Biochemist: The target is NAD kinase from Syntrophomonas wolfei: MKIILVNNRFKENTEKKAQEIAGQLSALNVEVIIDNGLDEPYAGTVDFIMVLGGDGTMLRAARRYGQRAIPVLGVNMGTVGFLSNIEINELAEYLPLILREEYSLEARMMLEVAVFQQQSLLTRVFCLNELLLRSNSPRMLSFALEISGQKLEPYRGDGLIVSTTTGSTAYSLSAGGPIADPQLDAFIVTPVASHIINKRPLVVSPEREISLHLLEEREAIIGIDGQIKMDFGAENRVLIKRAPHPLLMVNLKAKPFFTSIDRSLQRQ

The starting antibody Fv, numbered sequentially along each chain, is: VH: QVQLVESGGGVVQPGRSLRLSCTASGFTFSNYGVHWVRQAPGKGLEWVAAISYEGSNKYYAESVKGRFTISRDNSKNILFLQMDSLRLEDTAVYYCAKDTLWFGRSPYGMDVWGQGTLVTFSS VL: DIQMTQSPSSVSASVGDRVTITCRASQGISSWLAWYQQKPGKAPKLLIYAASSLQSGVPSRFSGSGSGSDFTLTISSLQPEDFATYYCQQANSYPLTFGGGTKVEHK

Here is the predicted structure of the unmutated complex.
Amino acid sequence: MKIILVNNRFKENTEKKAQEIAGQLSALNVEVIIDNGLDEPYAGTVDFIMVLGGDGTMLRAARRYGQRAIPVLGVNMGTVGFLSNIEINELAEYLPLILREEYSLEARMMLEVAVFQQQSLLTRVFCLNELLLRSNSPRMLSFALEISGQKLEPYRGDGLIVSTTTGSTAYSLSAGGPIADPQLDAFIVTPVASHIINKRPLVVSPEREISLHLLEEREAIIGIDGQIKMDFGAENRVLIKRAPHPLLMVNLKAKPFFTSIDRSLQRQ
Amino acid sequence: QVQLVESGGGVVQPGRSLRLSCTASGFTFSNYGVHWVRQAPGKGLEWVAAISYEGSNKYYAESVKGRFTISRDNSKNILFLQMDSLRLEDTAVYYCAKDTLWFGRSPYGMDVWGQGTLVTFSS
Amino acid sequence: DIQMTQSPSSVSASVGDRVTITCRASQGISSWLAWYQQKPGKAPKLLIYAASSLQSGVPSRFSGSGSGSDFTLTISSLQPEDFATYYCQQANSYPLTFGGGTKVEHK
């Protein structure tokens, strides 16, 4: 059995704990690859991914491995989040179930984001939470949003968020979007500081294709999961679709989403 | 140089058929929606038909629906207008025009136009 | 079909004049309006799209405004090369429709 351990190198106790867990797994004849974010993603065949840390570490793991249909377990290391399933002090209790593959999987929709410069594909990335388009200057943006080729009235304001239902509790929530059940597949389109009074958040079928481009020259940024940033200008266009594969989240311990919402949001 | 060139216009008899062609060069034809627009002598512009960049969506003005067929061959960079059951009111210069947005399915504006090809009738 | 009404049908003007052309849609078209210039014997030239966005290479004396159903093209100081016919076009929905045109001619 081969496992990737994903941690955050810059949090000292997660690196130390990752080495301890790798040693425990090796004593059980489990091959362990440590991904601390500094090297390229491991390209070989693996059976399982274990994420040690909070939601930010899970977002990176999802971007690196989420399209590979590998089970991913979130292990909380003290910070309350939405994407962990078990606590670090419970890992020894659940490890036999992991090794016997005695767990369920919950599918979480991801975004496929294609950014173009003129007519050429510049990059394609996958994300778990959201794409953010925002102004990178004191001036507001004027931009076009299309949903499956249907133009809406032009947007004017600081930007726009296109999120998954998993991302509904992240940046989209702060911008006024709804909390969504992460078991639903949908896009949530949330304006950021819109000057157009009637622009409300939209919930959109995951079968739709979403595109964004500027209507006048401005300095803007595309943000992915709050962790990747790219310059965006009048020569660019972004296309957003549901990713081909969902993130397969491991469920070892019941974690009721609705009864935990207030506690999770209060601690953030 | 970005260019569109129409051909196939001429003098025809009413009720007959004619096929117009538009050849594109200097840009990636298959990335753009394209249109036919006509202008009768001394008259204004009239939009006739459009086809999406991949060729799957076709749209027609009511005045030509059922008589005209728009099509494209992206491997040869050619736009076509098949005009059947021609009437005297179809007398016009016919322009082809490129939509400005790459991979778009909505029109924004027609930024490149051909010089036009004239369709007229013998009496 | 969305009908586009342009006014006036013609304007007599001199070099240096401010020229204003209006266009009304029979129903709301948001800001999805384009303006074209056409000289005799030539194909139309795109000036403005999305009501107010200036096409590349078009002089800044041209400007567009409006939203919903009422739109305006303004030439702030008419130049000799601006004598032409101007058309508006709704780009909100198919079938696309043009206004009847406005001829700007030398006084």
């Amino acid at each position: 059995m081969k496992i990737i351990l994903v941690n955050n190198r810059f949090k000292e106790n997660t690196e130390k704990k990752a080495q301890e867990i790798a040693g425990q797994l090796s004593a059980l004849n489990v091959e362990v690859i440590i991904d601390n974010g500094l090297d390229e993603p491991y390209a070989g065949t693996v059976d399982f991914i274990m994420v040690l840390g909070g939601d930010g570490t899970m977002l990176r793991a999802a971007r690196r491995y989420g399209q590979r249909a590998i089970p991913v377990l979130g292990v909380n290391m003290g910070t309350v989040g939405f994407l962990s399933n078990i606590e670090i002090n419970e890992l020894a209790e659940y490890l036999p179930l992991i090794l016997r593959e005695e767990y369920s999987l919950e599918a979480r929709m991801m975004l496929e984001v294609a950014v173009f410069q003129q007519q050429s594909l510049l990059t394609r990335v996958f994300c778990l939470n959201e794409l953010l388009l925002r102004s990178n200057s004191p001036r507001m943006l004027s931009f076009a949003l299309e949903i499956s080729g249907q133009k809406l009235e032009p947007y004017r304001g600081d930007g726009l968020i296109v999120s998954t239902t998993t991302g509904s509790t992240a940046y989209s929530l702060s911008a006024g979007g709804p909390i969504a059940d992460p078991q639903l597949d949908a896009f949530i389109v949330t304006p950021v500081a819109s000057h157009i009074i009637n622009k409300r958040p939209l919930v959109v079928s995951p079968e739709r294709e979403i595109s964004l481009h500027l209507l006048e020259e401005r300095e803007a940024i595309i943000g992915i999961d709050g962790q990747i940033k790219m310059d965006f200008g009048a020569e660019n266009r972004v296309l957003i679709k549901r990713a081909p594969h969902p993130l397969l989240m491991v469920n070892l311990k019941a974690k009721p989403f609705f009864t935990s919402i207030d506690r999770s949001l209060q601690r953030q | 140089q970005v260019q569109l060139v129409e051909s196939g216009g001429g003098v025809v008899q009413p009720g007959r058929s004619l096929r117009l062609s538009c050849t594109a060069s200097g840009f990636t034809f298959s990335n753009y929606g394209v249109h036919w627009v006509r202008q009768a002598p001394g008259k204004g512009l009239e939009w006739v038909a459009a086809i999406s960049y991949e060729g799957s969506n076709k749209y027609y003005a009511e005045s030509v629906k059922g008589r005209f067929t728009i099509s494209r061959d992206n491997s040869k960079n050619i736009l076509f207008l098949q005009m059947d059951s021609l009437r005297l009111e179809d007398t016009a210069v016919y322009y082809c025009a490129k939509d400005t947005l790459w991979f778009g399915r909505s029109p924004y504006g027609m930024d490149v136009w051909g010089q036009g090809t004239l369709v007229t009738f013998s009496s | 079909d969305i009908q586009m009404t342009q006014s006036p049908s013609s304007v007599s003007a001199s070099v240096g004049d401010r020229v204003t052309i209006t266009c009304r849609a029979s129903q709301g078209i948001s800001s999805w309006l384009a303006w074209y210039q056409q000289k005799p014997g030539k194909a139309p030239k795109l000036l403005i799209y999305a009501a107010s966005s200036l096409q590349s290479g078009v002089p800044s004396r041209f400007s567009g405004s409006g939203s919903g159903s009422d739109f305006t093209l303004t030439i702030s100081s008419l130049q000799p090369e601006d004598f032409a016919t101007y058309y508006c076009q709704q780009a909100n929905s198919y079938p696309l429709t043009f206004g009847g045109g406005t001829k700007v001619e030398h006084k």

Structural biologist: All the structures and binding effects here come from computation, not measurement.

Biochemist: Is binding enhanced by heavy P107S with light S53T?

Structural biologist: No, predicted binding is greatly diminished. In the parent, heavy Pro107's backbone hydrogen-bonds to target Lys151, and light Ser53 to target Leu215's backbone. This candidate has no reliable placement, so contacts cannot explain the loss.

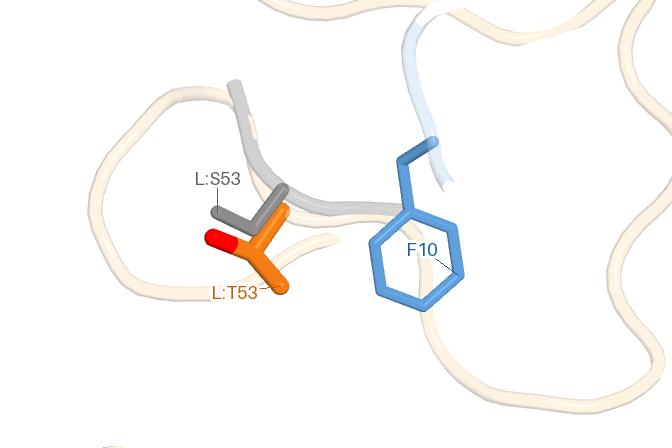
Light S53T near target Phe10, with the parent overlaid on the new pose (old side chain gray, new orange, target blue). Each close-up shows one of several predicted models, with close polar atoms joined by dashes; the description keeps to bonds found in a majority of the models.

Biochemist: Does binding get worse or better with heavy F103V, heavy P107W and light S30R?

Structural biologist: Far worse, most likely. The substitutions affect heavy Phe103, Pro107 and light Ser30, which meet target Phe116, Lys151 and Glu153, respectively. The new arrangement is uncertain, and none can be blamed individually.

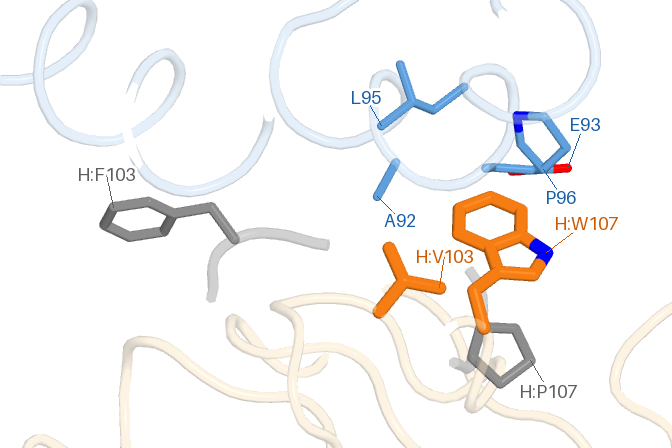
Heavy P107W and F103V near target Ala92, Glu93, Leu95 and Pro96, with the parent overlaid on the new pose.

Biochemist: Tell me what light S52R does to affinity.

Structural biologist: Leaves it about unchanged in the prediction, so the parent stays. Light Ser52 has no stable contact, while arginine sits near target Arg156, another positive charge. Contacts gained and lost elsewhere may balance out.

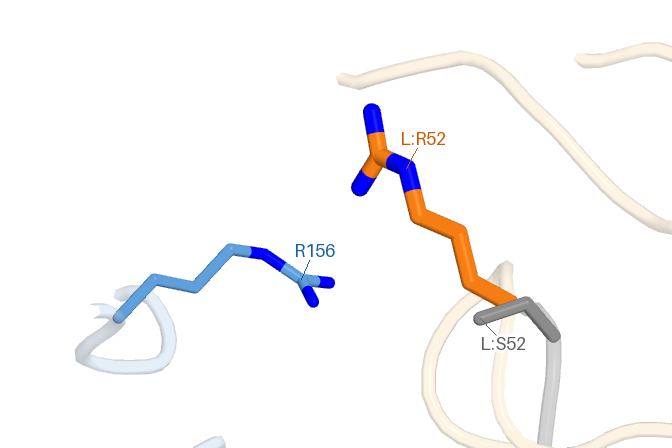
Light S52R beside target Arg156.

Biochemist: Is combining heavy T100H, heavy P107S and light S52R neutral for binding?

Structural biologist: No, it's predicted to be very detrimental. Of the three original residues, only heavy Pro107 steadily touches the target. Its ring may stiffen the loop beside target Lys151, but there is no trustworthy pose to confirm that.

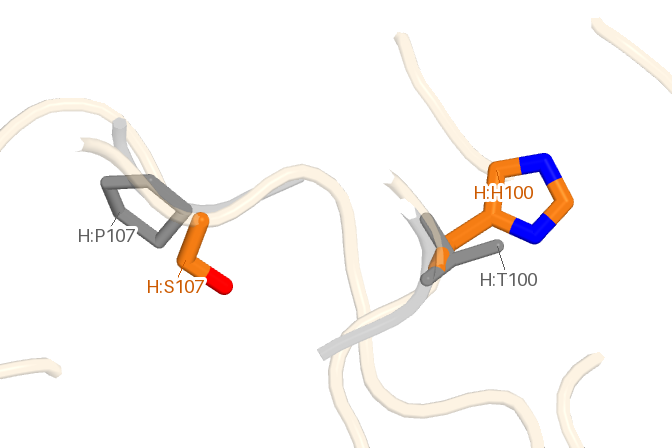
Heavy P107S and T100H in close-up.

Biochemist: Is heavy T100H alone predicted to bind more strongly?

Structural biologist: No, probably more weakly. Heavy Thr100 has no lasting target contact and the candidate cannot be placed confidently, so the cause is unclear.

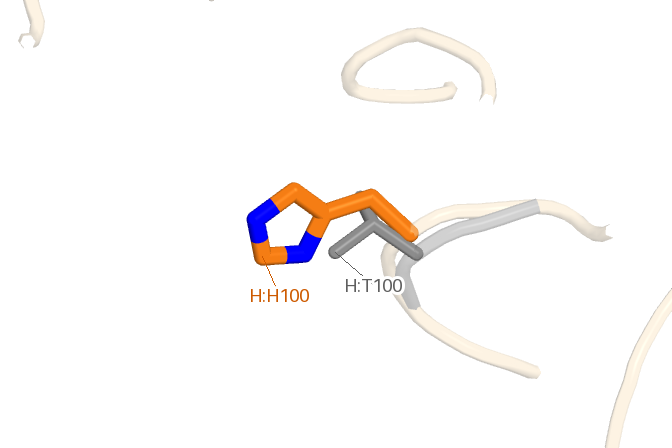
Heavy T100H, with the parent overlaid on the new pose.

Biochemist: Is binding enhanced by heavy G55A with heavy G104S?

Structural biologist: Yes, predicted binding is enhanced, and this becomes the parent. Heavy Gly104 only grazes target Arg237, whereas serine brings a hydroxyl and hydrogen-bonds to target Glu146. Heavy position 55 makes no stable contact either way. The new bond is a plausible cause, though neither substitution is tested alone.

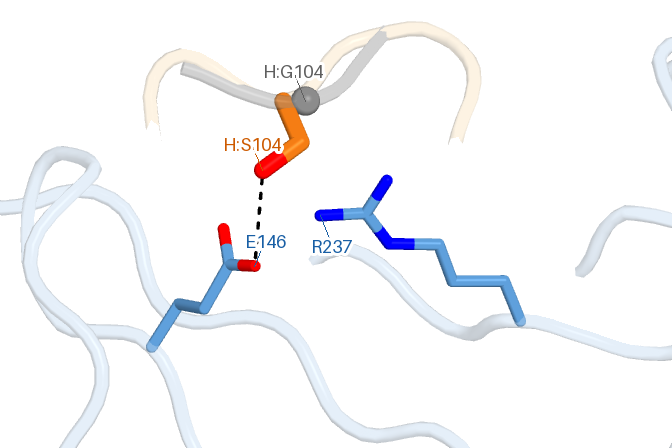
Heavy G104S with target Glu146 and Arg237.

Biochemist: Does binding get worse or better with heavy Y32F and V34M?

Structural biologist: Worse, most likely, though the prediction leaves some doubt. Heavy Tyr32 hydrogen-bonds to target Gln119; phenylalanine, lacking the hydroxyl, merely rests against it. Heavy position 34 has no steady contact before or after. Elsewhere, heavy Trp102 regains a bond to target Gln118's backbone and heavy Arg105 a salt bridge to target Glu209, apparently without compensating.

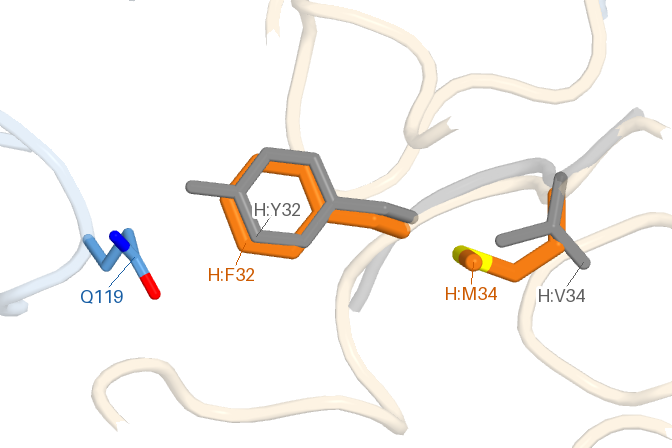
Heavy Y32F and V34M with target Gln119.

Biochemist: What does light S53T alone do to affinity?

Structural biologist: Leaves computed affinity essentially unchanged. Threonine keeps a hydroxyl and the bond to target Leu215's backbone. The same heavy Trp102 and Arg105 contacts return, but the parent stays.

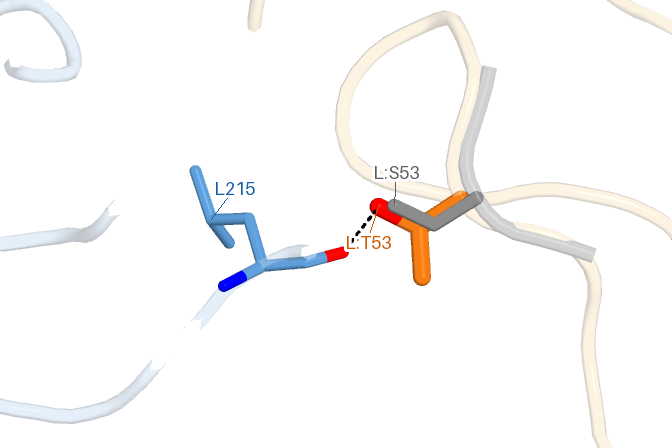
Light S53T with target Leu215.

Biochemist: Is heavy Y32F with W102Y a neutral change?

Structural biologist: Yes, neutral as modelled, so neither is kept. Heavy Phe32 trades the hydrogen bond to target Gln119 for packing. Heavy Tyr102, like tryptophan, lies against target Phe116, Gln118, Gln119 and Arg237, and adds a bond to Gln118's backbone. Gain and loss may cancel.

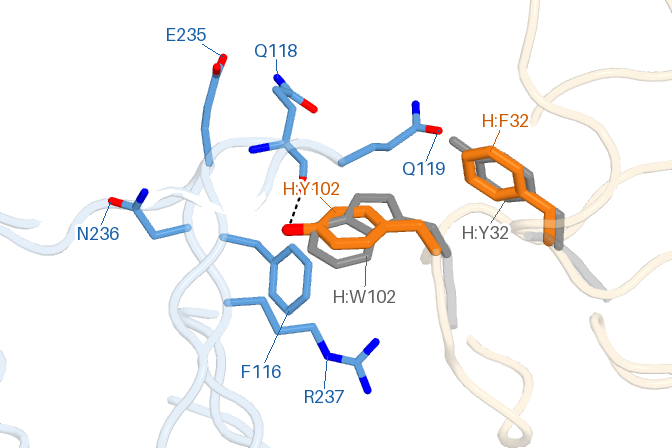
Heavy W102Y and Y32F with target Phe116, Gln118, Gln119, Glu235, Asn236 and Arg237.

Biochemist: Is the light W32D candidate predicted to bind more strongly?

Structural biologist: No, it appears to bind far more weakly. Light Trp32 covers target Lys151, Pro154 and Leu215. A small, charged aspartate presumably cannot replace that broad nonpolar surface, even near a lysine, and no dependable pose emerges.

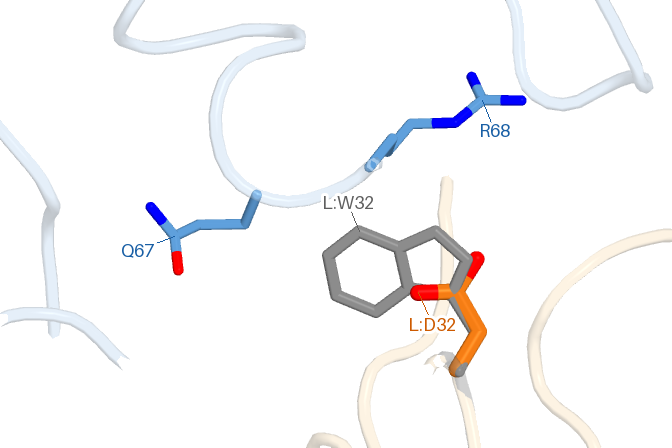
Light W32D near target Gln67 and Arg68, with the parent overlaid on the new pose.

Biochemist: Is binding enhanced by heavy L101I, heavy W102Y and light S52R?

Structural biologist: Yes, enhanced in the prediction, and all three enter the parent. Heavy Ile101 preserves leucine's packing against target His213 and Arg237. Heavy Tyr102 keeps the aromatic contacts and adds hydrogen bonds to the backbones of target Glu235 and Arg237, partners well suited to a hydroxyl. Light Arg52 again lies near target Arg156, and heavy Arg105 recovers its salt bridge. The tyrosine's bonds may help, but the credit belongs to the set.

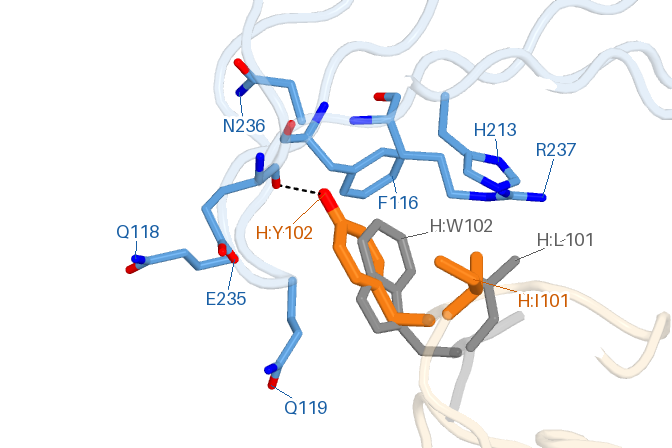
Heavy W102Y and L101I with target Phe116, Gln118, Gln119, His213, Glu235, Asn236 and Arg237.

Biochemist: Does binding get worse or better with heavy T100H, heavy P107S and light S53T?

Structural biologist: Most likely neither, by prediction, so the parent stands. Heavy His100 makes no stable contact, heavy Ser107 keeps the backbone bond to target Lys151, and light Thr53 keeps its bond to target Leu215. Heavy Thr28 replaces heavy Tyr102 against target Gln119. Proline is thus dispensable here, perhaps because this parent is better anchored elsewhere.

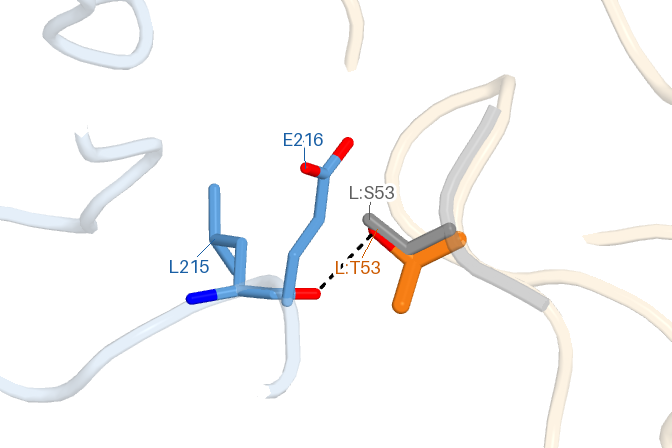
Light S53T with target Leu215 and Glu216.

Biochemist: Tell me what heavy Y32F alone does to affinity.

Structural biologist: Lowers it, as computed. The ring still touches target Gln119, but the hydrogen bond disappears, as does heavy Tyr102's bond to target Glu235. Packing shifts elsewhere, including heavy Phe103 reaching target Leu239, seemingly fail to repay those losses.

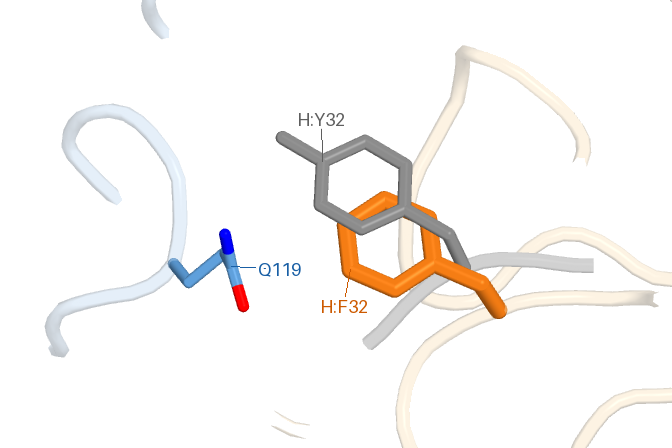
Heavy Y32F with target Gln119.

Biochemist: Is heavy Y32F with light S53T neutral for binding?

Structural biologist: No, it's predicted to be slightly beneficial, and both are kept. Heavy Phe32 again loses the bond to target Gln119. Light Thr53 retains its backbone bond and now also nestles against target Leu215, plausibly through its extra methyl group. Since neither substitution helps alone, the contacts only partly explain this.

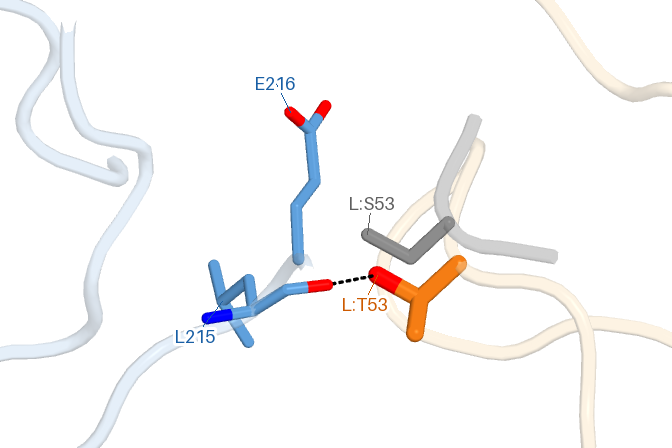
Light S53T beside target Leu215 and Glu216.

Biochemist: Which design is best overall?

Structural biologist: That last candidate: VH: QVQLVESGGGVVQPGRSLRLSCTASGFTFSNFGVHWVRQAPGKGLEWVAAISYEASNKYYAESVKGRFTISRDNSKNILFLQMDSLRLEDTAVYYCAKDTIYFSRSPYGMDVWGQGTLVTFSS VL: DIQMTQSPSSVSASVGDRVTITCRASQGISSWLAWYQQKPGKAPKLLIYAARTLQSGVPSRFSGSGSGSDFTLTISSLQPEDFATYYCQQANSYPLTFGGGTKVEHK

It carries heavy Y32F, G55A, L101I, W102Y and G104S, plus light S52R and S53T. It is predicted to bind far better than the starting design, with moderate confidence in the interface.

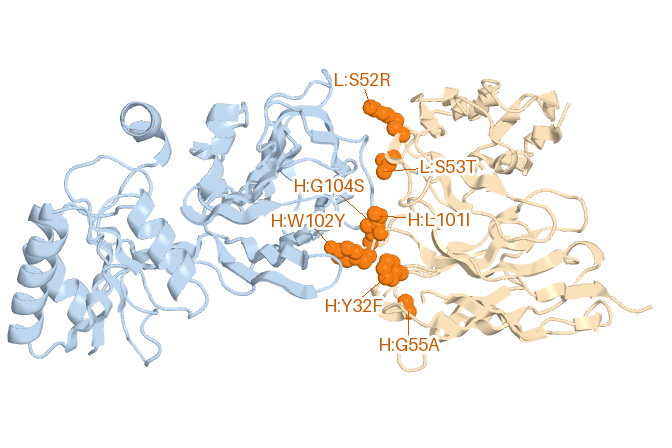
The final complex, target pale blue and binder pale orange, with substituted side chains as orange spheres.

Biochemist: What does this target want from a binder?

Structural biologist: The predictions favor aromatic packing edged with hydrogen bonds, mostly from heavy CDR3. On the heavy chain, that means an aliphatic residue at 101 against target His213, tyrosine at 102 reaching the target backbone at Glu235 and Arg237, and phenylalanine at 103 on target Phe116. Heavy Ser104 and Tyr108 offer hydroxyls to target Glu146, heavy Arg105 pairs with target Glu209, and heavy 106 to 108 hold target Lys151. On the light chain, they favor tryptophan at 32 over target Lys151, Pro154 and Leu215, and a small hydroxyl residue at 53.

They argue against aspartate at light 32 and against removing heavy Tyr32's hydroxyl in isolation. Changes at heavy 100 and 107 look risky: candidates carrying them fare poorly on the starting design and only break even on an improved parent.